# Mutations in a minibinder against a Cthe-2314-like HEPN domain-containing protein

The target is a Cthe-2314-like HEPN domain-containing protein from Bacteroidota.

Target sequence: MQPSARILFNLTGNKSYYLWNGTEIYFSKLRSAYTDILNDKESDYLFFAFTILCASTLEYSLNYTLADYCIAKFGNQGYKAYFESYKGLGFKNKLLMSPFIISNGKYRMNENHSSFKKLEELIVLRNKILHNKELLKEFDCPINGECDNENIYIPIEKTTIEFELPYHDNYIELLTKDSCLSFGNAMGDFKNFIMTPSLCENITDNEMIIRLK

Starting binder sequence: SDDDYFKRRWHNPIQVYVQADEKTNDEKIVAVTRMILALREEFYKSYTKEDLQKQLDKLDKIVKDIKDPKERKKALREFINKVADDMNNDPN

All structures and mutational effects described here come from computation, not from experimental measurement.

## Trial 1: F6Y/Q15I

F6Y/Q15I is computed to be favorable relative to the starting design. In the binder's N-terminal loop, Phe6 lies against target Ile102, Ser103, Tyr107 and Ile203. Tyr6 contacts target Ile102 and Pro197 and hydrogen-bonds to the Phe193 backbone, suggesting that its hydroxyl anchors the ring. In the binder's strand, Ile15 retains the backbone bonds to target Ala5 and Ile7, and its β-branching may stabilize this pairing. Either mutation could be responsible, and both are carried forward.

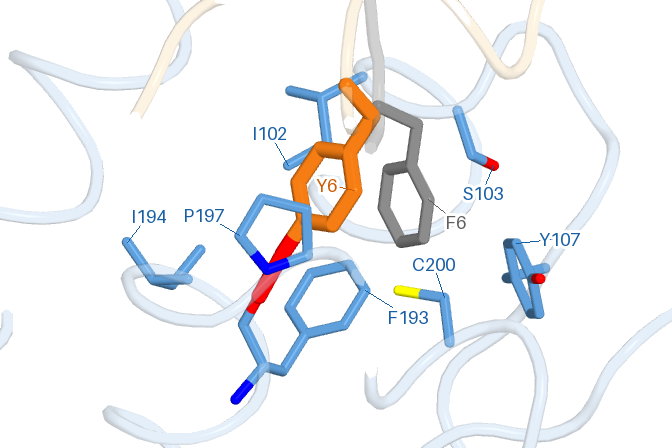
F6Y near target Ile102, Phe193 and Pro197, with the old side chain gray, the new one orange and target residues blue. These views use one predicted model apiece and draw its polar contacts as dashes; only those that persist from model to model count as bonds in the text.

## Trial 2: Y6L/R9K/Y17F

Y6L/R9K/Y17F scores far below the best design so far and yields no reliable binding pose. It replaces the binder tyrosine bonded to target Phe193, the arginine paired with target Asp68, and the strand tyrosine covering target Leu8, Ile71 and Ala72. Which loss matters is unresolved.

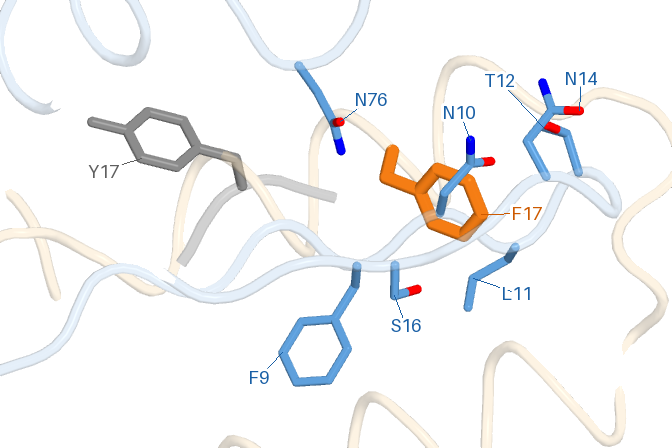
Y17F, with the variant overlaid on the earlier pose, near target Phe9, Asn10 and Asn76.

## Trial 3: Y6R/Y17Q

Y6R/Y17Q is predicted to be strongly damaging. Binder Arg6 finds no stable partner, plausibly because a charge suits the nonpolar patch at target Ile102 and Pro197 poorly. Binder Gln17 keeps its strand pairing and hydrogen-bonds to target Arg6, but gives up Ile71 and Ala72. The binder shifts, and its Tyr5 leaves target Tyr69 and Ala72.

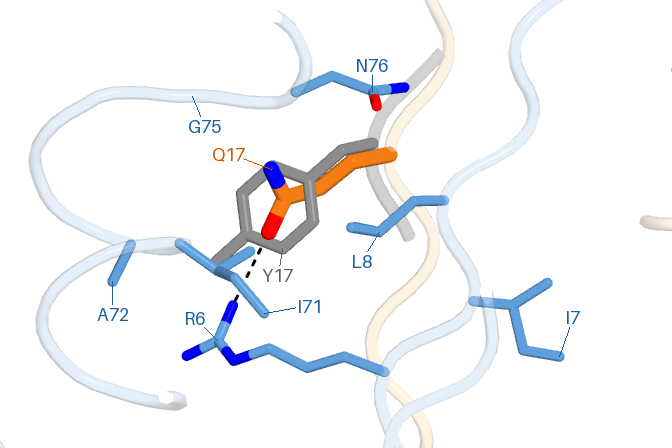
Y17Q with target Arg6, Leu8, Ile71 and Ala72.

## Trial 4: Q19R/I36L

Q19R/I36L is computed to be highly unfavorable, and the variant cannot be placed with confidence. Beforehand, binder Gln19 fits against target Asn10, Thr12 and Gln77, while Ile36 of the binder's first helix meets target Phe9. A longer, charged residue may disturb the first site, or altered branching the second.

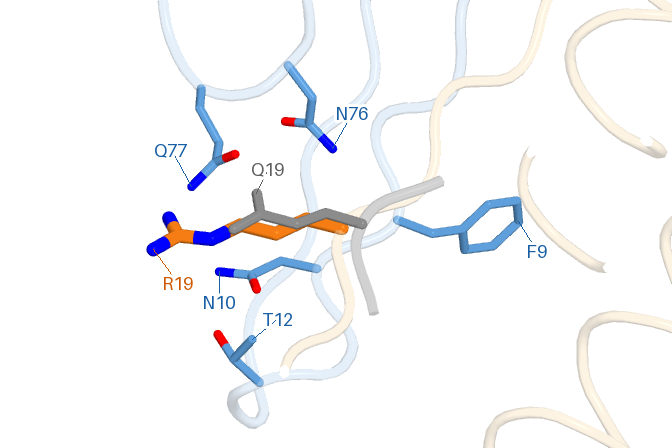
Q19R beside target Asn10, Thr12 and Gln77.

## Trial 5: P13G/V32F

P13G/V32F scores below the best design so far. Just before the binder's strand, Gly13 bonds to the backbone of target Ser4, whereas Pro13 pairs with Ala5. Binder Phe32 retains valine's contacts with target Phe9 and Leu11. Added flexibility or bulk may explain an accompanying shift that separates binder Tyr5 from target Tyr69 and Ala72.

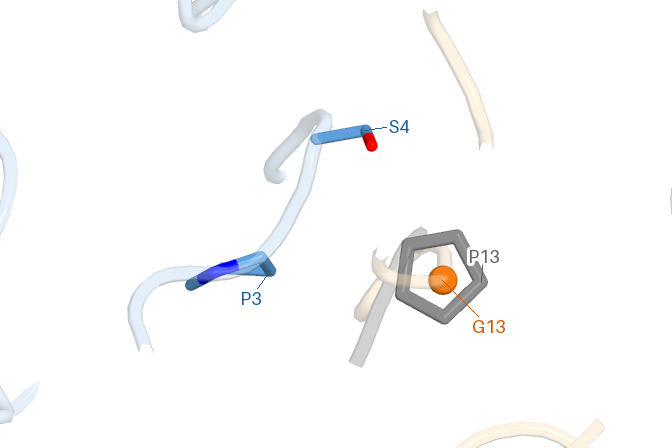
P13G beside target Pro3 and Ser4.

## Trial 6: D2R/Y17E

D2R/Y17E is computed to be unfavorable. Binder Arg2 loses aspartate's contact with target Asn104. Binder Glu17 gains a hydrogen bond to the target Asn76 backbone but abandons Ile71 and Ala72, whose nonpolar side chains probably suit a carboxylate poorly. The binder again shifts, displacing its Tyr5.

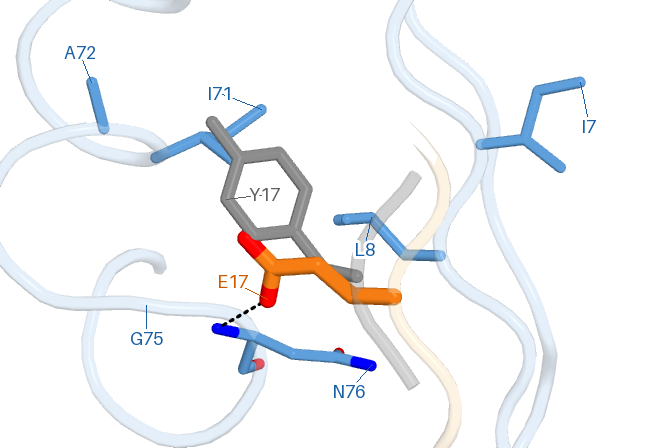
Y17E with target Leu8, Ile71, Ala72 and Asn76.

## Trial 7: D3E/Y17H/T24D

D3E/Y17H/T24D is predicted to be severely damaging. Despite keeping its charge, binder Glu3 loses aspartate's contact with target Lys106 and salt bridge to Arg211. Binder His17 hydrogen-bonds to target Arg6 but no longer reaches Ala72, and binder Asp24 lacks threonine's hydrogen bond to the target Leu11 backbone. The pose changes, and no single loss can be blamed.

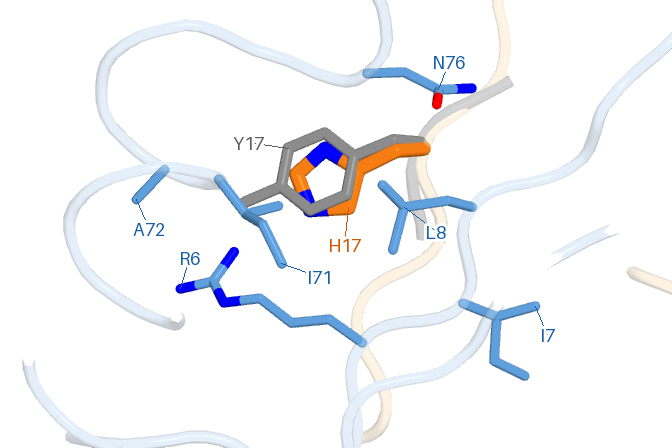
Y17H with target Arg6, Leu8 and Ile71.

## Trial 8: K7F/R9S

K7F/R9S is predicted to be tolerated but brings no clear gain and is not retained. Binder Phe7 reaches target Pro197, whereas lysine has no lasting contact. Binder Ser9 forfeits arginine's salt bridge to target Asp68 and backbone bond to Arg6. The effects may cancel, or both may be small.

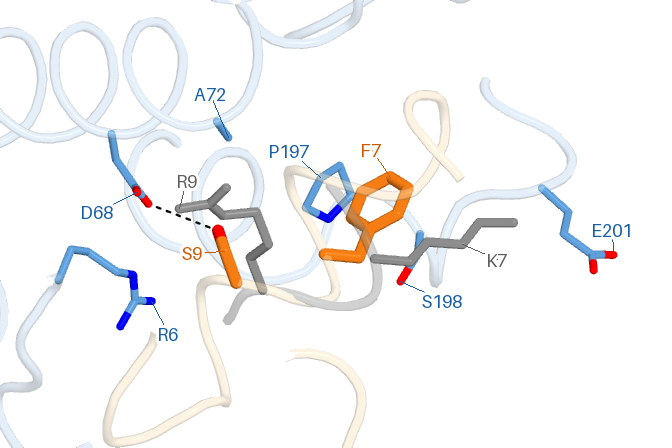
R9S and K7F with target Arg6, Asp68 and Pro197.

## Trial 9: R9E/I14R/L39M

R9E/I14R/L39M scores far below the best design so far. Binder Glu9 loses the salt bridge to target Asp68 and may be repelled by it. In the binder's strand, Arg14 only grazes target Ala5, on which isoleucine rests. Helical Met39 improves contact with target Ile7, but the binder moves, bringing its Tyr6 onto target Phe27 and Arg31.

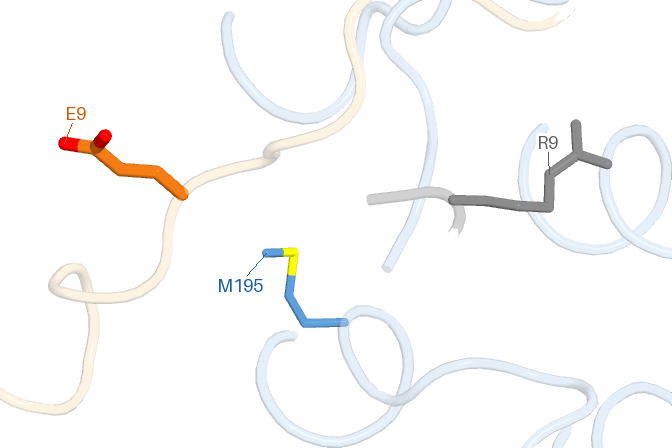
R9E near target Met195, with the old binder overlaid on the new pose.

## Trial 10: K7R/F43Y

K7R/F43Y scores about level with the best design so far and is not adopted. Binder Arg7, like lysine, has no persistent partner. Binder Tyr43 exchanges phenylalanine's packing against target Pro3 for a marginal contact with Gln2. The bond from binder Tyr6 to target Phe193 also disappears, suggesting that it is not essential.

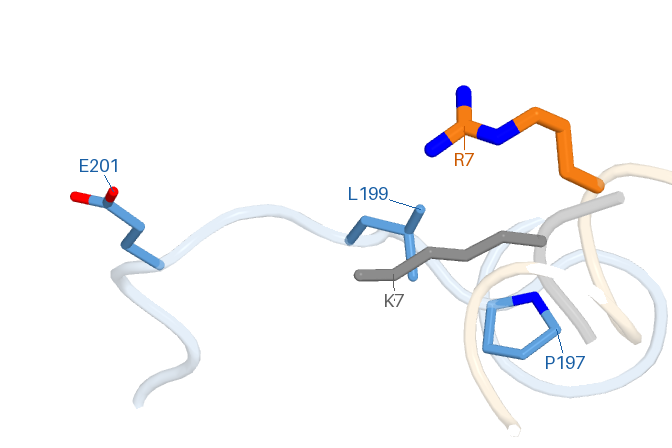
K7R near target Pro197, Leu199 and Glu201.

## Trial 11: Y5L/A20L

Y5L/A20L is computed to be roughly neutral and is not kept. Binder Leu5 loses tyrosine's hydrogen bonds to target Asp68 and Tyr69 and only brushes Ala72. Binder Leu20 meets target Leu11, as alanine does. The contacts do not explain why the cost is so small.

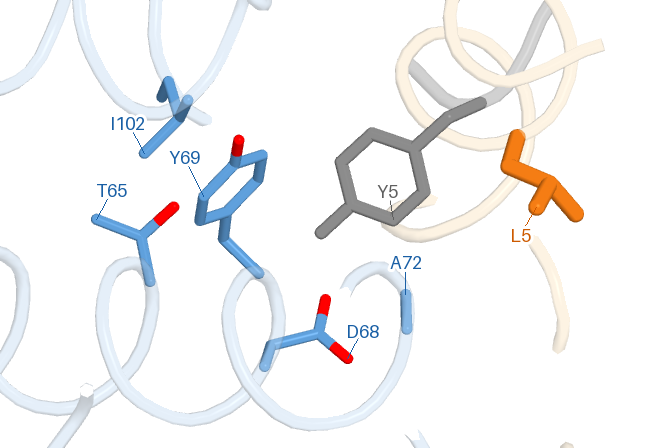
Y5L with target Asp68, Tyr69 and Ala72.

## Trial 12: R9M/I14D/K28N

R9M/I14D/K28N is predicted to be strongly damaging, leaving no dependable pose. Binder Met9 cannot form arginine's salt bridge to target Asp68, and binder Asp14 puts a charged, poor strand former where isoleucine meets target Ala5. Binder Lys28 only skims target Leu11 beforehand. Since trial 8 tolerates losing the salt bridge, Asp14 is a plausible but unproven cause.

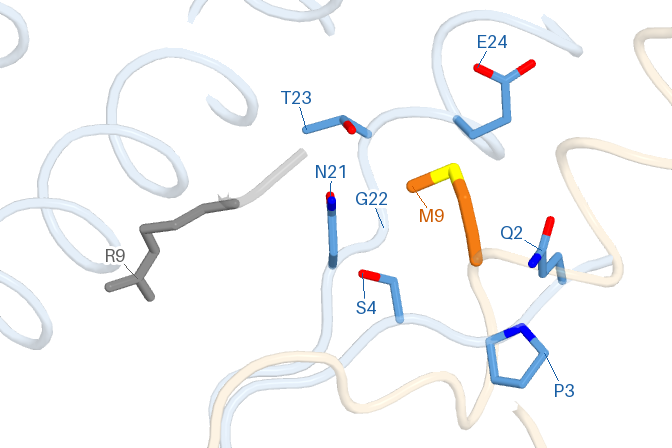
R9M, with the variant overlaid on the earlier pose, near target Gln2, Ser4 and Asn21.

## Trial 13: K7F/W10F

K7F/W10F scores above the best design so far, and both mutations are carried forward. Binder Phe7 replaces an unengaged lysine and settles against target Tyr107, Pro197 and Ile203. Binder Phe10 gives up tryptophan's packing against target Met195. The new hydrophobic contacts may help, and since K7F brings no net gain alongside R9S, the smaller ring at position 10 may let the loop seat differently.

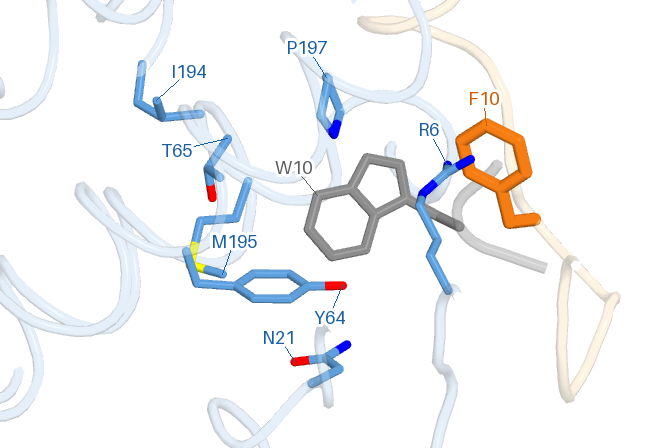
W10F with target Arg6, Tyr64, Met195 and Pro197.

## Trial 14: D3N/L39A/E42R

D3N/L39A/E42R is computed to be highly unfavorable. Faint contacts vanish between binder Asp3 and target Asn104 and Lys106, and between binder Leu39 and target Ile7 and Phe9. Binder position 42 stays unengaged, and binder Tyr17 leaves target Asn76. These modest changes do not account for so large a drop; altered charge or poorer packing within the binder may contribute.

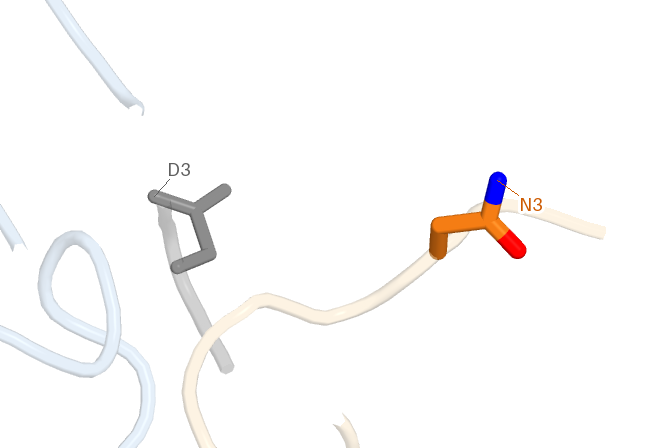
D3N, with the old binder overlaid on the new pose and no target residue near enough to draw.

## Trial 15: F7E/H11G/T48S

F7E/H11G/T48S is predicted to be advantageous, and all three mutations are retained. Binder Glu7 trades packing against target Pro197 and Ile203 for a salt bridge to Lys106 and a hydrogen bond to Tyr107. Binder Gly11 may ease the loop into new backbone bonds, from its Arg8 to target Met1 and its Pro13 to target Ser4. Binder position 48 has no stable contact before or after. The individual contributions are not separated.

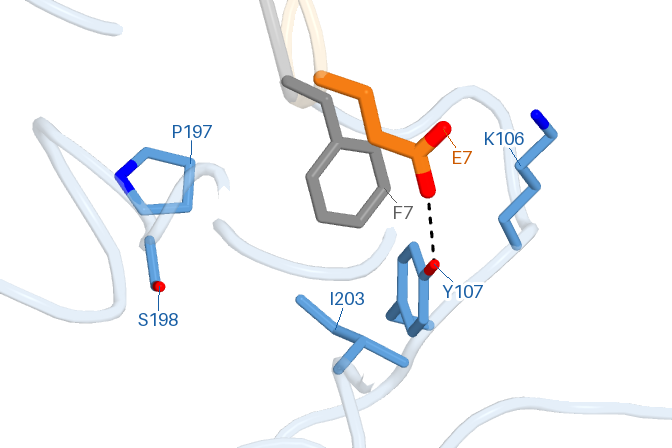
F7E with target Lys106, Tyr107, Pro197 and Ile203.

## Trial 16: F10W/P13R/Q19F

F10W/P13R/Q19F scores far below the best design so far. Binder Trp10 regains target Met195, but binder Arg13 loses proline's backbone bond to target Ala5. Binder Phe19 keeps its strand pairing yet loses contact with target Asn10, and its ring cannot replace glutamine's hydrogen bond to Gln77. The binder shifts, detaching its Tyr6 from target Phe193, Ile194 and Ile209.

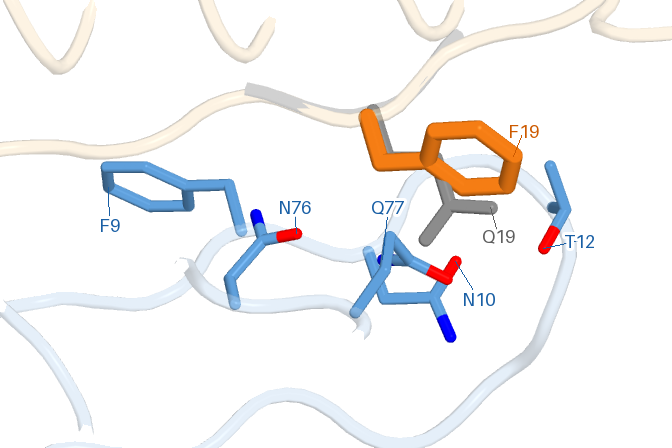
Q19F beside target Asn10, Thr12 and Gln77.

## Trial 17: D3L/R9M

D3L/R9M is computed to be strongly unfavorable. Binder Leu3 loses the backbone bond to target Asn104 and removes a negative charge near target Lys106. Binder Met9 engages target Ser4 and Trp20, whereas arginine only grazes Met1. These new contacts may draw the loop out of place, as binder Tyr5 loses target Gln2 and Asp68.

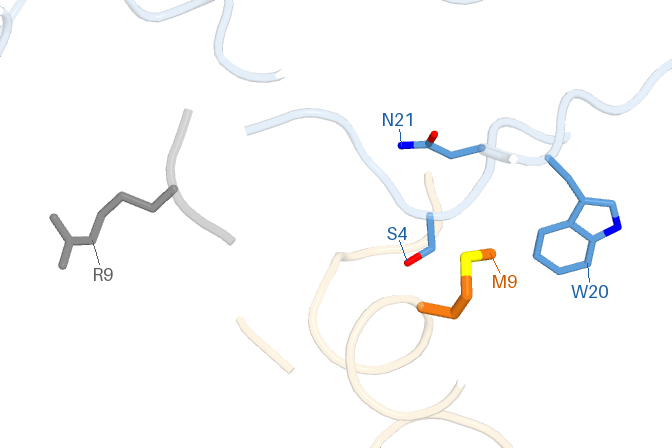
R9M near target Ser4, Trp20 and Asn21, with the old binder overlaid on the new pose.

## Trial 18: D4H/R9K/I15L

D4H/R9K/I15L is predicted to be severely damaging. Binder His4 loses aspartate's salt bridge to target Lys106, and binder Lys9 has no stable partner. Binder Leu15 preserves isoleucine's strand pairing and contacts with target Pro3 and Arg6. The pose changes and binder Tyr6 leaves target Ile102 and Ser103, possibly because the lost charge helps position the loop.

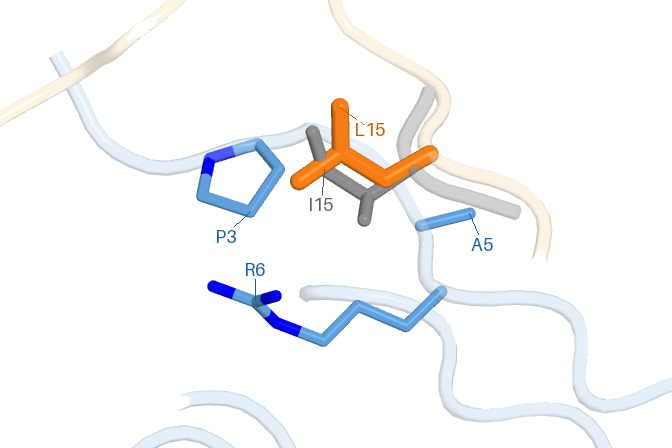
I15L with target Pro3, Ala5 and Arg6.

## Final design and target preferences

The best design overall comes from trial 15 and carries F6Y/K7E/W10F/H11G/Q15I/T48S. It scores far above the start, and its interface is predicted with confidence.

Final binder sequence: SDDDYYERRFGNPIIVYVQADEKTNDEKIVAVTRMILALREEFYKSYSKEDLQKQLDKLDKIVKDIKDPKERKKALREFINKVADDMNNDPN

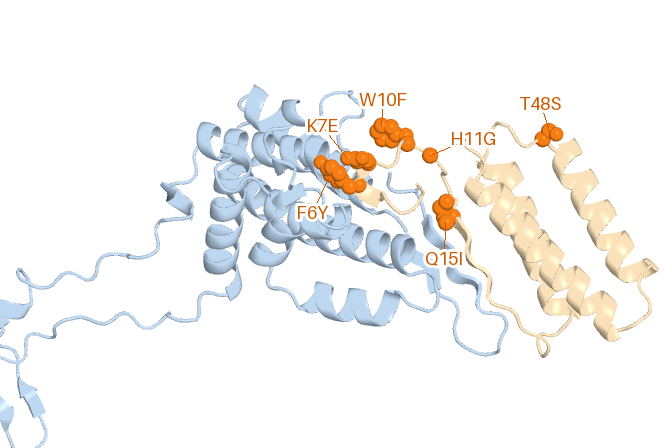
The final complex, with the target pale blue, the binder pale orange and side chains that differ from the start as orange spheres.

The predictions favor a binder whose residues 13 to 19 pair, backbone to backbone, with target Ser4 to Leu11. Hydrophobic binder residues Ile14, Ile15 and Val16, supported by helical Val32 and Ile36, cover target Pro3, Ile7, Phe9 and Leu11. Binder Tyr17 supplies a large ring for target Leu8 and Ile71, while the neutral, polar Gln19 and Thr24 hydrogen-bond to target Gln77 and the Leu11 backbone, respectively.

In the binder's N-terminal loop, the predictions favor Tyr6 in the largely nonpolar patch around target Ile102 and Pro197, and acidic residues at positions 3, 4 and 7 near target Lys106. Phe10 and Gly11 accompany improvements, and Tyr5 appears replaceable by leucine.

The predictions argue against charged residues at binder positions 6 and 14, removing the loop's aspartates, and replacing Pro13, Tyr17 or Gln19. Because every trial combines mutations, each of these preferences remains an inference.